# Fitting a minibinder to a Bacillota nuclease-related domain

A phenylalanine on one of the target's helices is the most distinctive residue of this site, which also takes in strands and loops. The target is a nuclease-related domain-containing protein from Bacillota, and the sequence may cover just one domain.

Target sequence: MPKGLTDLLAQAISDIYWTDERIGKYGEKLTERKLNLINLFGRKGKTLKNIYIPKDNGETSEIDLVYITAKGIFVLESKNYSGWIFGDAESHYWTSCLPNKTKNRFYNPLKQNCTHIKWLSSYMSQFSSIRIPMYSVIVFSERCELKKVPDDSKAVIICKRDSLYRKIRKIWDTLPD

The 79-residue starting minibinder: RRERRRRRRALRANEQALLILLAYALQQQKKMVKRFERKIDSSDEDDETKKRAKRYLKEVKKQLDEALEEVARAERRNQ

Co-folded model of the target and the binder:
């Protein structure tokens, strides 16, 4: 049985992330070694589902799931498609190709989630100039195969649900132990 | 009229959820700052480096406390 998202995120390792502007106010930059001391702490998070973020036009943007940790906020967008999934980072649409050759197009989930993160960041900026790191996570059902999708990046994960834990842990493991 | 009242209630509940999210995120950052302060104290860094890092973290804690205060004010306005 695959691990649930809650189980995975409860064990995630998180860091405090500081903007360059904050570091520069001392006229001196903290060394990477000092910042890495924070990386050795605490693996807790809180999950909120189906939240609506206000946009600048009075409408709202719905976020499927947010996982809040000391390392930052993971913003998750779930896609329930089957078949083979094809897409790239820049196209407006991705494609689901079923075994019967039927093709379904859907809006690029990276662009969709980037918009969610944009508005969440805008909302939070009302309260603080401190920028909390945010990570984009696109989660597909096990009914599909990710045939051609963009590679993960520093802040972006594209995966199927069963690999979510491993992918989040991989971001964690990019830091020195 | 009933629909309008229901929508207003839903909007307030959603705003409360967003404020809870933000408060939790800020509190997590504050806890990590406190843990980092303890790690600095036990580290091998020289005294001047430790003092500068702690001064920076003290300023960050102040900003986090101010942000939490703003969130609390927003929560009270939202009832």
């Amino acid at each position: 049985m695959p691990k649930g998202l809650t189980d995975l995120l409860a064990q995630a390792i998180s860091d405090i992330y500081w903007t360059d502007e904050r570091i520069g106010k001392y006229g001196e930059k903290l060394t990477e070694r000092k910042l890495n001391l924070i990386n050795l702490f605490g693996r807790k998070g809180k999950t909120l589902k189906n939240i609506y973020i206000p946009k600048d036009n009075g409408e709202t943007s719905e976020i499927d799931l947010v996982y809040i940790t000391a390392k930052g906020i993971f913003v998750l967008e779930s896609k329930n498609y089957s078949g083979w999934i094809f897409g790239d980072a820049e196209s407006h649409y991705w494609t689901s190709c079923l075994p019967n050759k039927t093709k379904n197009r859907f809006y690029n989930p990276l662009k969709q989630n980037c918009t969610h993160i944009k508005w969440l960041s805008s909302y939070m900026s009302q309260f603080s100039s401190i920028r909390i790191p945010m990570y984009s996570v696109i989660v597909f059902s096990e009914r599909c195969e990710l045939k051609k999708v963009p590679d993960d990046s520093k802040a972006v994960i594209i995966c199927k649900r069963d690999s979510l834990y491993r992918k989040i842990r991989k971001i964690w493991d990019t830091l020195p132990d | 009229r009933r629909e309008r009242r229901r929508r207003r209630r839903a909007l307030r509940a959603n705003e409360q959820a967003l404020l809870i999210l933000l408060a939790y995120a800020l509190q997590q950052q504050k806890k990590m700052v406190k843990r980092f302060e303890r790690k600095i104290d036990s580290s091998d860094e020289d005294d001047e480096t430790k003092k500068r890092a702690k001064r920076y973290l003290k300023e960050v804690k102040k900003q986090l406390d101010e942000a939490l205060e703003e969130v609390a004010r927003a929560e009270r306005r939202n009832q």

All structures and binding verdicts here come from computed assessments of the interface, not from measurement. Each step makes one or more replacements in the binder and compares the result with the current lead, the best design up to that point.

## Helix 1 and the adjoining loop

What happens when Ala25 to Leu, in the binder's helix 1, is combined with Glu45 to Arg, in a loop?

Predicted affinity decreases, and the starting design stays as the current lead. One replacement adds hydrophobic bulk and the other reverses a charge, but neither design can be placed reliably on the target, so contacts offer no explanation.

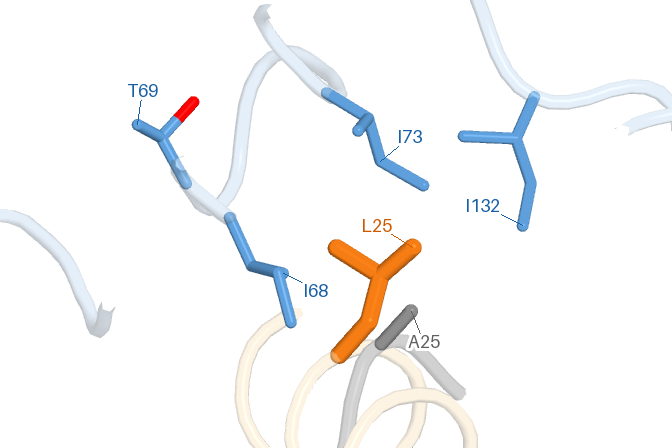
Ala25 to Leu near target Ile68, Thr69, Ile73 and Ile132, with the old side chain gray, the new one orange and target residues blue. Dashes in these pictures mark polar contacts in a single prediction; the description keeps to bonds found in a majority of the models.

How does Lys39 to Arg, in helix 1, compare?

It ranks about level and is not kept. The positive charge is preserved, and the binder's position remains uncertain.

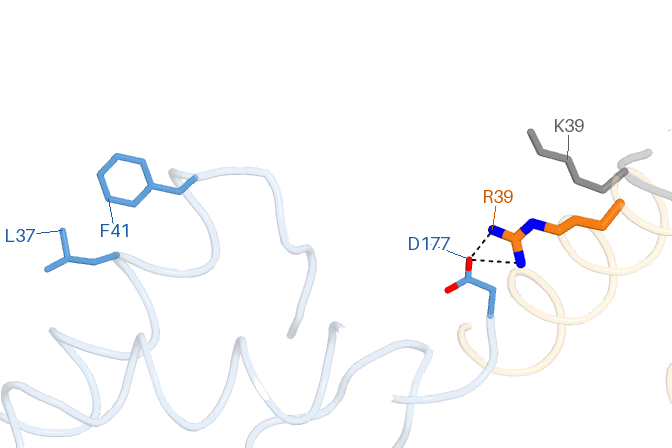
Lys39 to Arg, with target Leu37, Phe41 and Asp177.

What does Met32 to Arg do on the same helix?

Predicted affinity rises, and this becomes the current lead. With methionine there is no dependable pose. Arginine lies against target Asp177, the last residue of the sequence, and hydrogen-bonds to its backbone. A long, positive hydrogen-bond donor plausibly suits this acidic end and helps fix the binder in place.

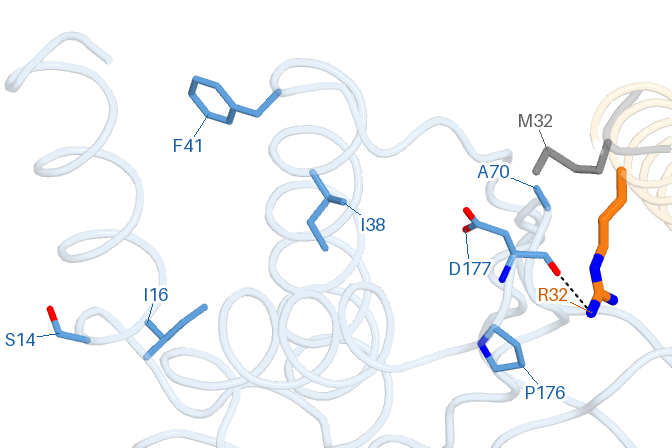
Met32 to Arg, with target residues including Phe41, Ala70, Pro176 and Asp177.

What follows from Tyr24 to Asp, also in helix 1?

The variant is expected to be a weaker binder, so tyrosine stays. Its ring rests against target Gly45, Lys46 and Ile68, whereas with aspartate the pose is uncertain again. The short, charged side chain probably cannot replace the surface that the ring supplies.

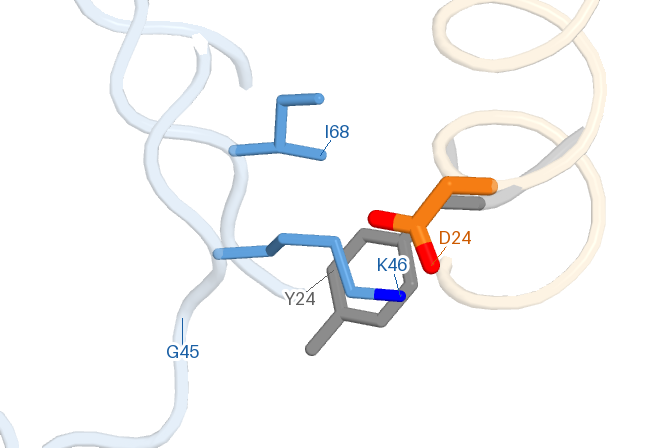
Tyr24 to Asp, with target Gly45, Lys46 and Ile68.

## Helix 2 and position 24

How does the design respond to Ala67 to Gly, in helix 2?

It ranks higher, and glycine is carried forward. Alanine sits against target Ser128, while glycine only grazes Phe127 and Ser128. Meanwhile, binder Gln63 gains a hydrogen bond to target Ser129. Glycine usually costs helix stability, but removing the methyl group may let this helix settle better against the target's loop.

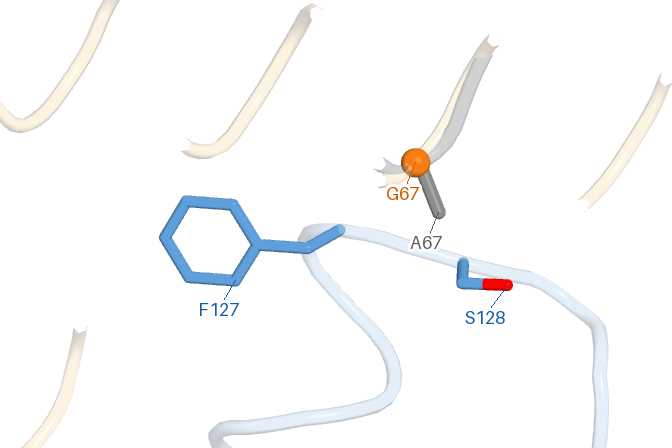
Ala67 to Gly beside target Phe127 and Ser128, with the old binder laid onto the new pose.

What comes of pairing Tyr24 to Glu with Glu69 to Val, in helix 2?

The pair is predicted to be advantageous, and both are kept. Glutamate holds on to target Lys46 and Ile68 but gives up Gly45, and position 69 has no lasting target contact before or after. The pose shifts: binder Leu18 meets target Trp119, binder Ala25 meets target Ile73, and binder Gln28 hydrogen-bonds to the backbone of target Ala70. The new seating may explain the gain, though neither replacement can be credited alone.

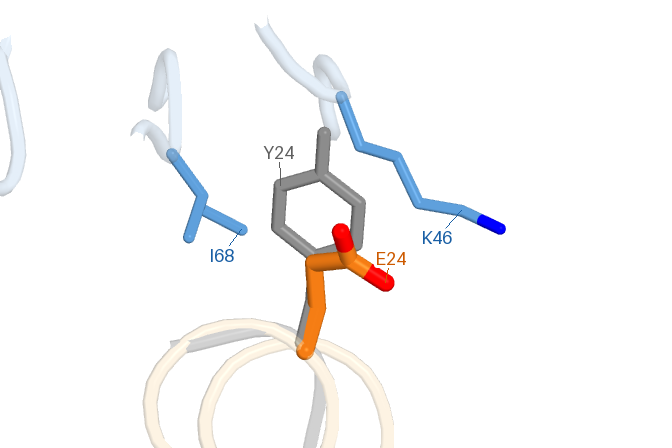
Tyr24 to Glu beside target Lys46 and Ile68, with the old binder laid onto the new pose.

What if Glu24 to Lys, Arg35 to Gln and Val71 to Leu are made together?

Predicted affinity falls steeply, and all are discarded. In the current lead, Glu24 lies against target Lys46 and Ile68, Arg35 brushes target Ala70, and Val71 in helix 2 brushes target Phe127. The variant has no reliable placement. Repulsion between the new lysine and target Lys46 is a reasonable suspect, but the step does not isolate it.

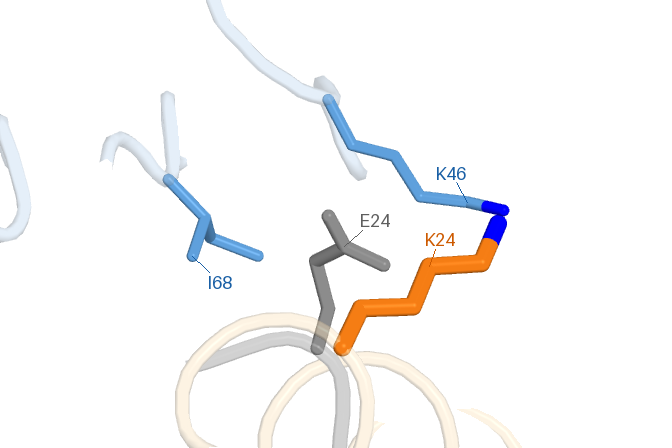
Glu24 to Lys beside target Lys46 and Ile68, with the variant laid onto the earlier design's pose.

## The N-terminal stretch of helix 1

What is the effect of Asn14 to Lys?

It is predicted to be highly damaging, and the current lead stands. Asparagine both touches target Tyr52 and hydrogen-bonds to its backbone, while lysine retains only the touch. Binder Leu18 also trades target Trp119 for Ile53. The lost bond may matter in this setting, although the contact changes look modest for so large a drop.

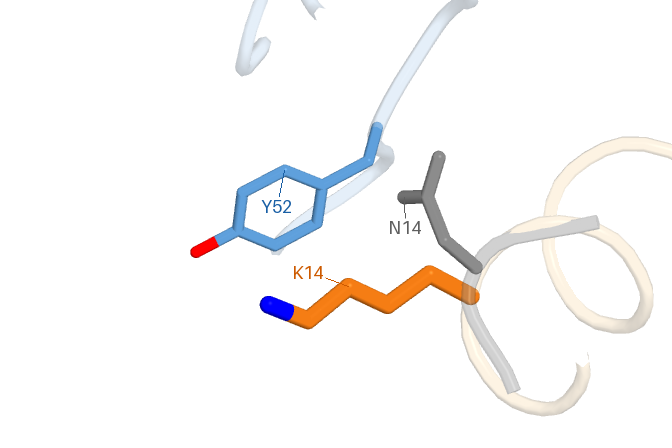
Asn14 to Lys beside target Tyr52, with the old binder laid onto the new pose.

Where do Arg6 to Ala, Arg7 to Glu and Glu15 to Gln leave the design?

It ranks lower, and none is retained. Positions 6 and 7 make no consistent target contact in either design. Glu15 hydrogen-bonds to target Tyr123, which glutamine merely skims, and the binder loses its contacts from Leu18 to target Trp119 and from Ala25 to target Ile73. A carboxylate may accept the tyrosine's hydrogen bond better than an amide does, but removing the arginines could also contribute.

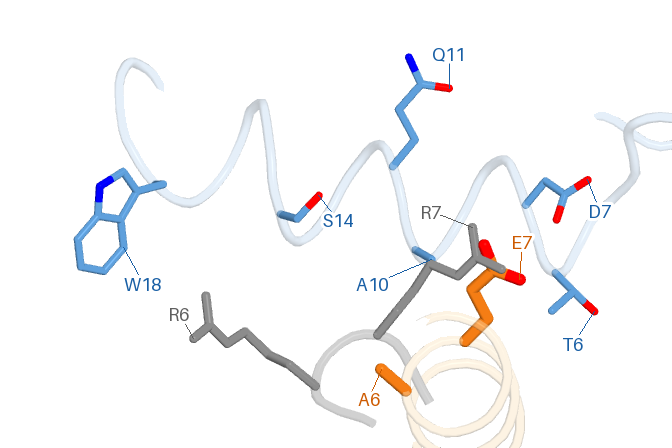
Arg6 to Ala and Arg7 to Glu, with target residues including Asp7, Gln11 and Trp18.

## The strand surface at target Lys46 and Ile68

How does Glu24 to Ser fare?

Predicted affinity decreases, so glutamate stays. Serine still touches target Ile68 but loses Lys46, probably because it is too short to span both.

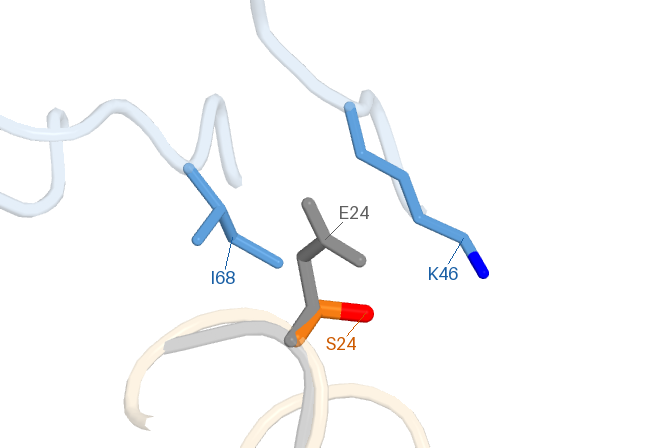
Glu24 to Ser, with target Lys46 and Ile68.

And Glu24 to Asp?

This variant is expected to be a much weaker binder and is set aside. Aspartate keeps both target contacts and even adds a salt bridge to Lys46, so the contacts do not explain the result. Its shorter reach or poorer helix-forming tendency may be responsible. Both aspartate variants at this position rank lower, which suggests that negative charge alone is not enough.

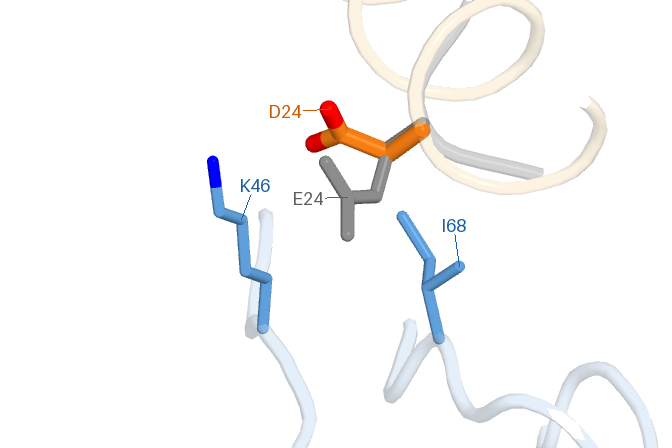
Glu24 to Asp, with target Lys46 and Ile68.

## The margins of the interface

What does reversing a charge in helix 2, Glu70 to Lys, do?

Predicted affinity increases, and lysine joins the current lead. Glutamate scarcely reaches target Phe127, whereas lysine lies against it. Lysine's hydrocarbon stem can cover an aromatic ring and its positive tip can favor the ring's face, so either feature could help.

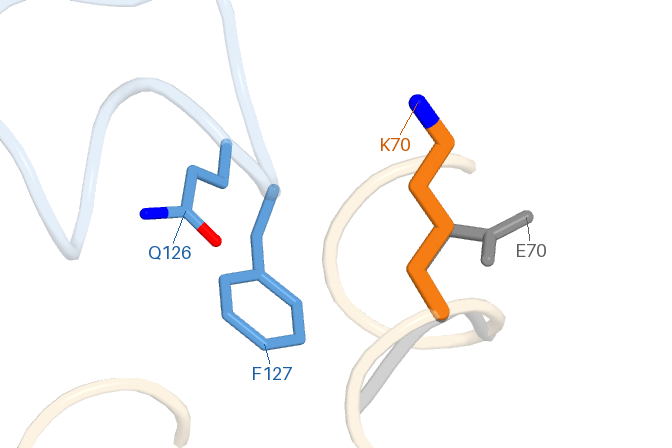
Glu70 to Lys, with target Gln126 and Phe127.

What about Lys31 to Ile, in helix 1?

The ranking is essentially unchanged, and lysine stays. Neither side chain makes lasting contact with the target, so the added hydrophobic surface presumably has nothing to cover.

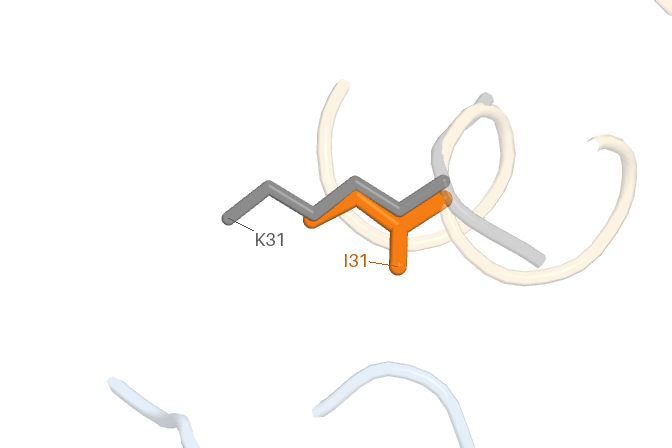
Lys31 to Ile, with no target residue close enough to be drawn.

How does Phe36 to Ile, further along that helix, turn out?

It is predicted to be tolerated, with no gain, and is not adopted. Phenylalanine rests against target Asp177, while isoleucine makes only glancing contact. The ring's contact with this charged residue seems to contribute little.

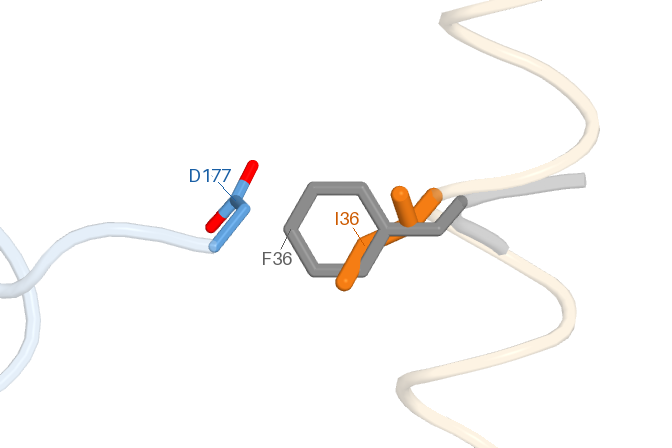
Phe36 to Ile, with target Asp177.

## Helix 1 between the target's strands and helix

What results from combining Asn14 to Lys, Leu22 to Val and Gln28 to Phe?

The design is expected to be a stronger binder, and all three are carried forward. Lys14 again touches target Tyr52 without the backbone hydrogen bond. Val22 keeps leucine's contacts with target Met124 and Phe127 and adds Tyr123. Phe28 gives up glutamine's bond to the target Ala70 backbone, but spreads over Gly45 and Ile68 as well as Thr69 and Ala70.

Elsewhere, binder Leu21 gains target Ile51 and Leu120, and binder Leu18 again trades target Trp119 for Ile53. Binder Ile20 slips from target Leu48, and binder Glu24 from target Ile68. Broader hydrophobic packing may outweigh the lost bonds. Because Lys14 alone ranks far lower, the gain probably depends on Val22, Phe28 or both.

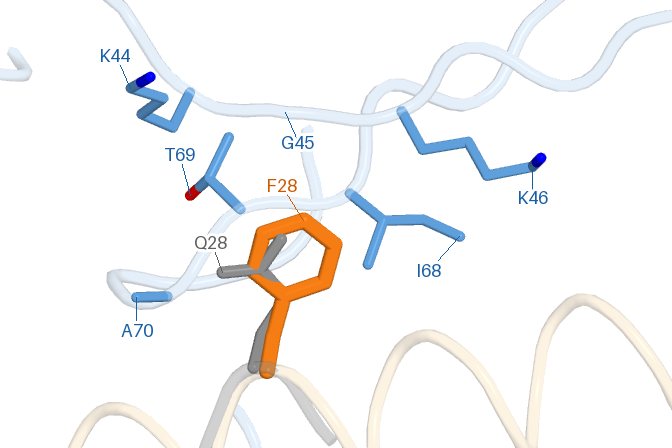
Gln28 to Phe, with target residues including Gly45, Ile68, Thr69 and Ala70.

What happens with Leu18 to Tyr together with Leu64 to Ile, in helix 2?

Predicted affinity falls, and both leucines remain. Leu18 meets target Ile53, Pro54 and Tyr123. Tyrosine loses Pro54, adds Ile51, Tyr52 and Trp119, and hydrogen-bonds to the Tyr52 backbone. Binder Glu15 and Ile20 also gain contact with target Tyr123 and Leu48, respectively.

However, binder Leu21 loses target Ile51, and Ile64 only grazes target Ile130, where leucine sits firmly. The bulky ring may displace its neighbor, or the looser fit in helix 2 may be the cost. A wider spread of contacts need not mean a better fit.

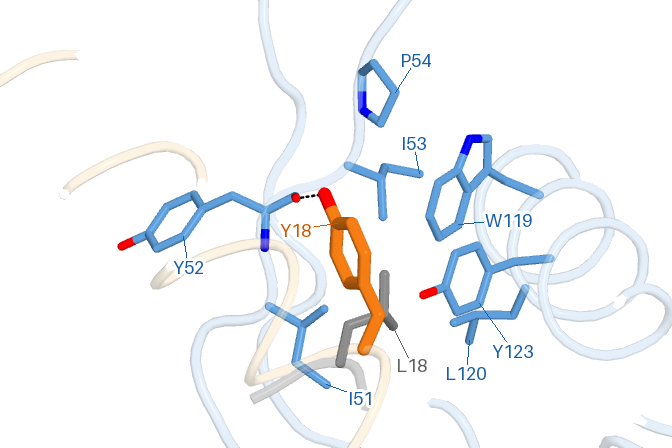
Leu18 to Tyr, with target residues including Ile51, Tyr52, Ile53, Trp119 and Tyr123.

How does Ile20 to Glu affect the design?

Predicted affinity holds about steady, and the current lead is unchanged. Isoleucine only brushes target Leu48. Glutamate lies against it and forms a salt bridge to target Lys46, as binder Glu24 now does too. These charge pairs may only repay the cost of shedding water.

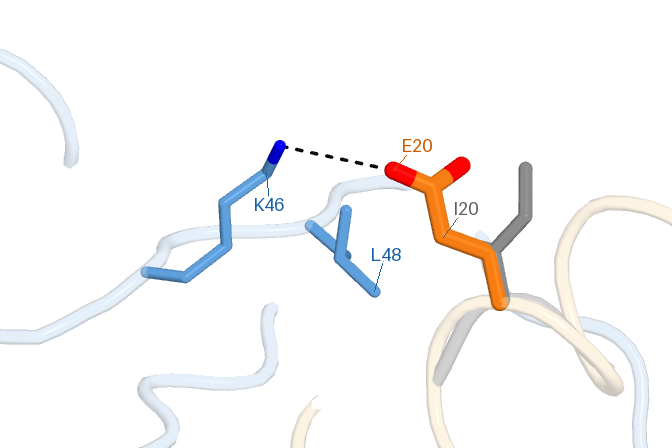
Ile20 to Glu, with target Lys46 and Leu48.

What does Ala17 to His do?

It ranks about the same and is not kept. Alanine lightly touches target Leu48 and Ile51, while histidine settles against Ile51. There seems to be room for the ring, but little reward for it.

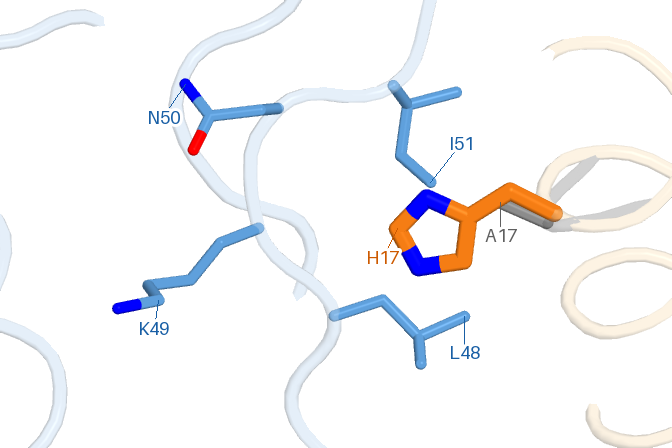
Ala17 to His, with target Leu48, Lys49, Asn50 and Ile51.

## The whole interface

The best design overall carries Asn14 to Lys, Leu22 to Val, Tyr24 to Glu, Gln28 to Phe, Met32 to Arg, Ala67 to Gly, Glu69 to Val and Glu70 to Lys. It ranks far above the start, and its interface is predicted with confidence.

Final sequence: RRERRRRRRALRAKEQALLILVAEALQFQKKRVKRFERKIDSSDEDDETKKRAKRYLKEVKKQLDEGLVKVARAERRNQ

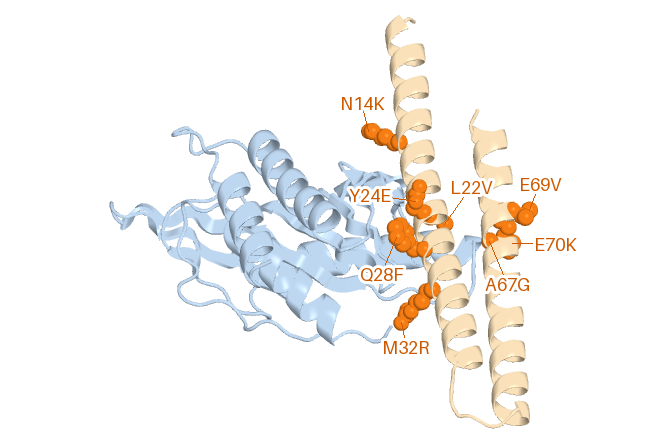
The final complex, with the target pale blue, the binder pale orange and side chains that differ from the start as orange spheres.

The predictions favor a hydrophobic face on helix 1. Binder Leu18, Leu21 and Val22 together cover target Leu48, Ile51, Ile53, Pro54, Val66, Ile68, Leu120, Tyr123 and Met124, while the ring of binder Phe28 spans target Gly45 and Ile68 to Ala70. Target Phe127 is surrounded by the binder's Leu19, Val22, Lys70, Val71 and Ala74. These roles rest mostly on modelled contacts, though lysine at 70 is also favored as a lone replacement.

Around this core, the models favor arginine at binder position 32, bonding to the backbone of target Pro176 and Asp177, with binder Lys39 forming a salt bridge to Asp177. Binder Gln29 hydrogen-bonds to the target Ala70 backbone. Glycine at 67 is favored, with binder Gln63 bonding to target Ser129 and binder Leu64 against target Ile130. At position 24, beside target Lys46, glutamate is preferred over the shorter serine and aspartate.

The predictions argue against those short side chains at 24, and against lysine at 14 without its accompanying replacements. Lys24, Gln15, Tyr18 and Ile64 are suspect, though each appears only in combination. The replacements tried at binder positions 17, 20, 31 and 36 bring no predicted gain, even where they add a salt bridge.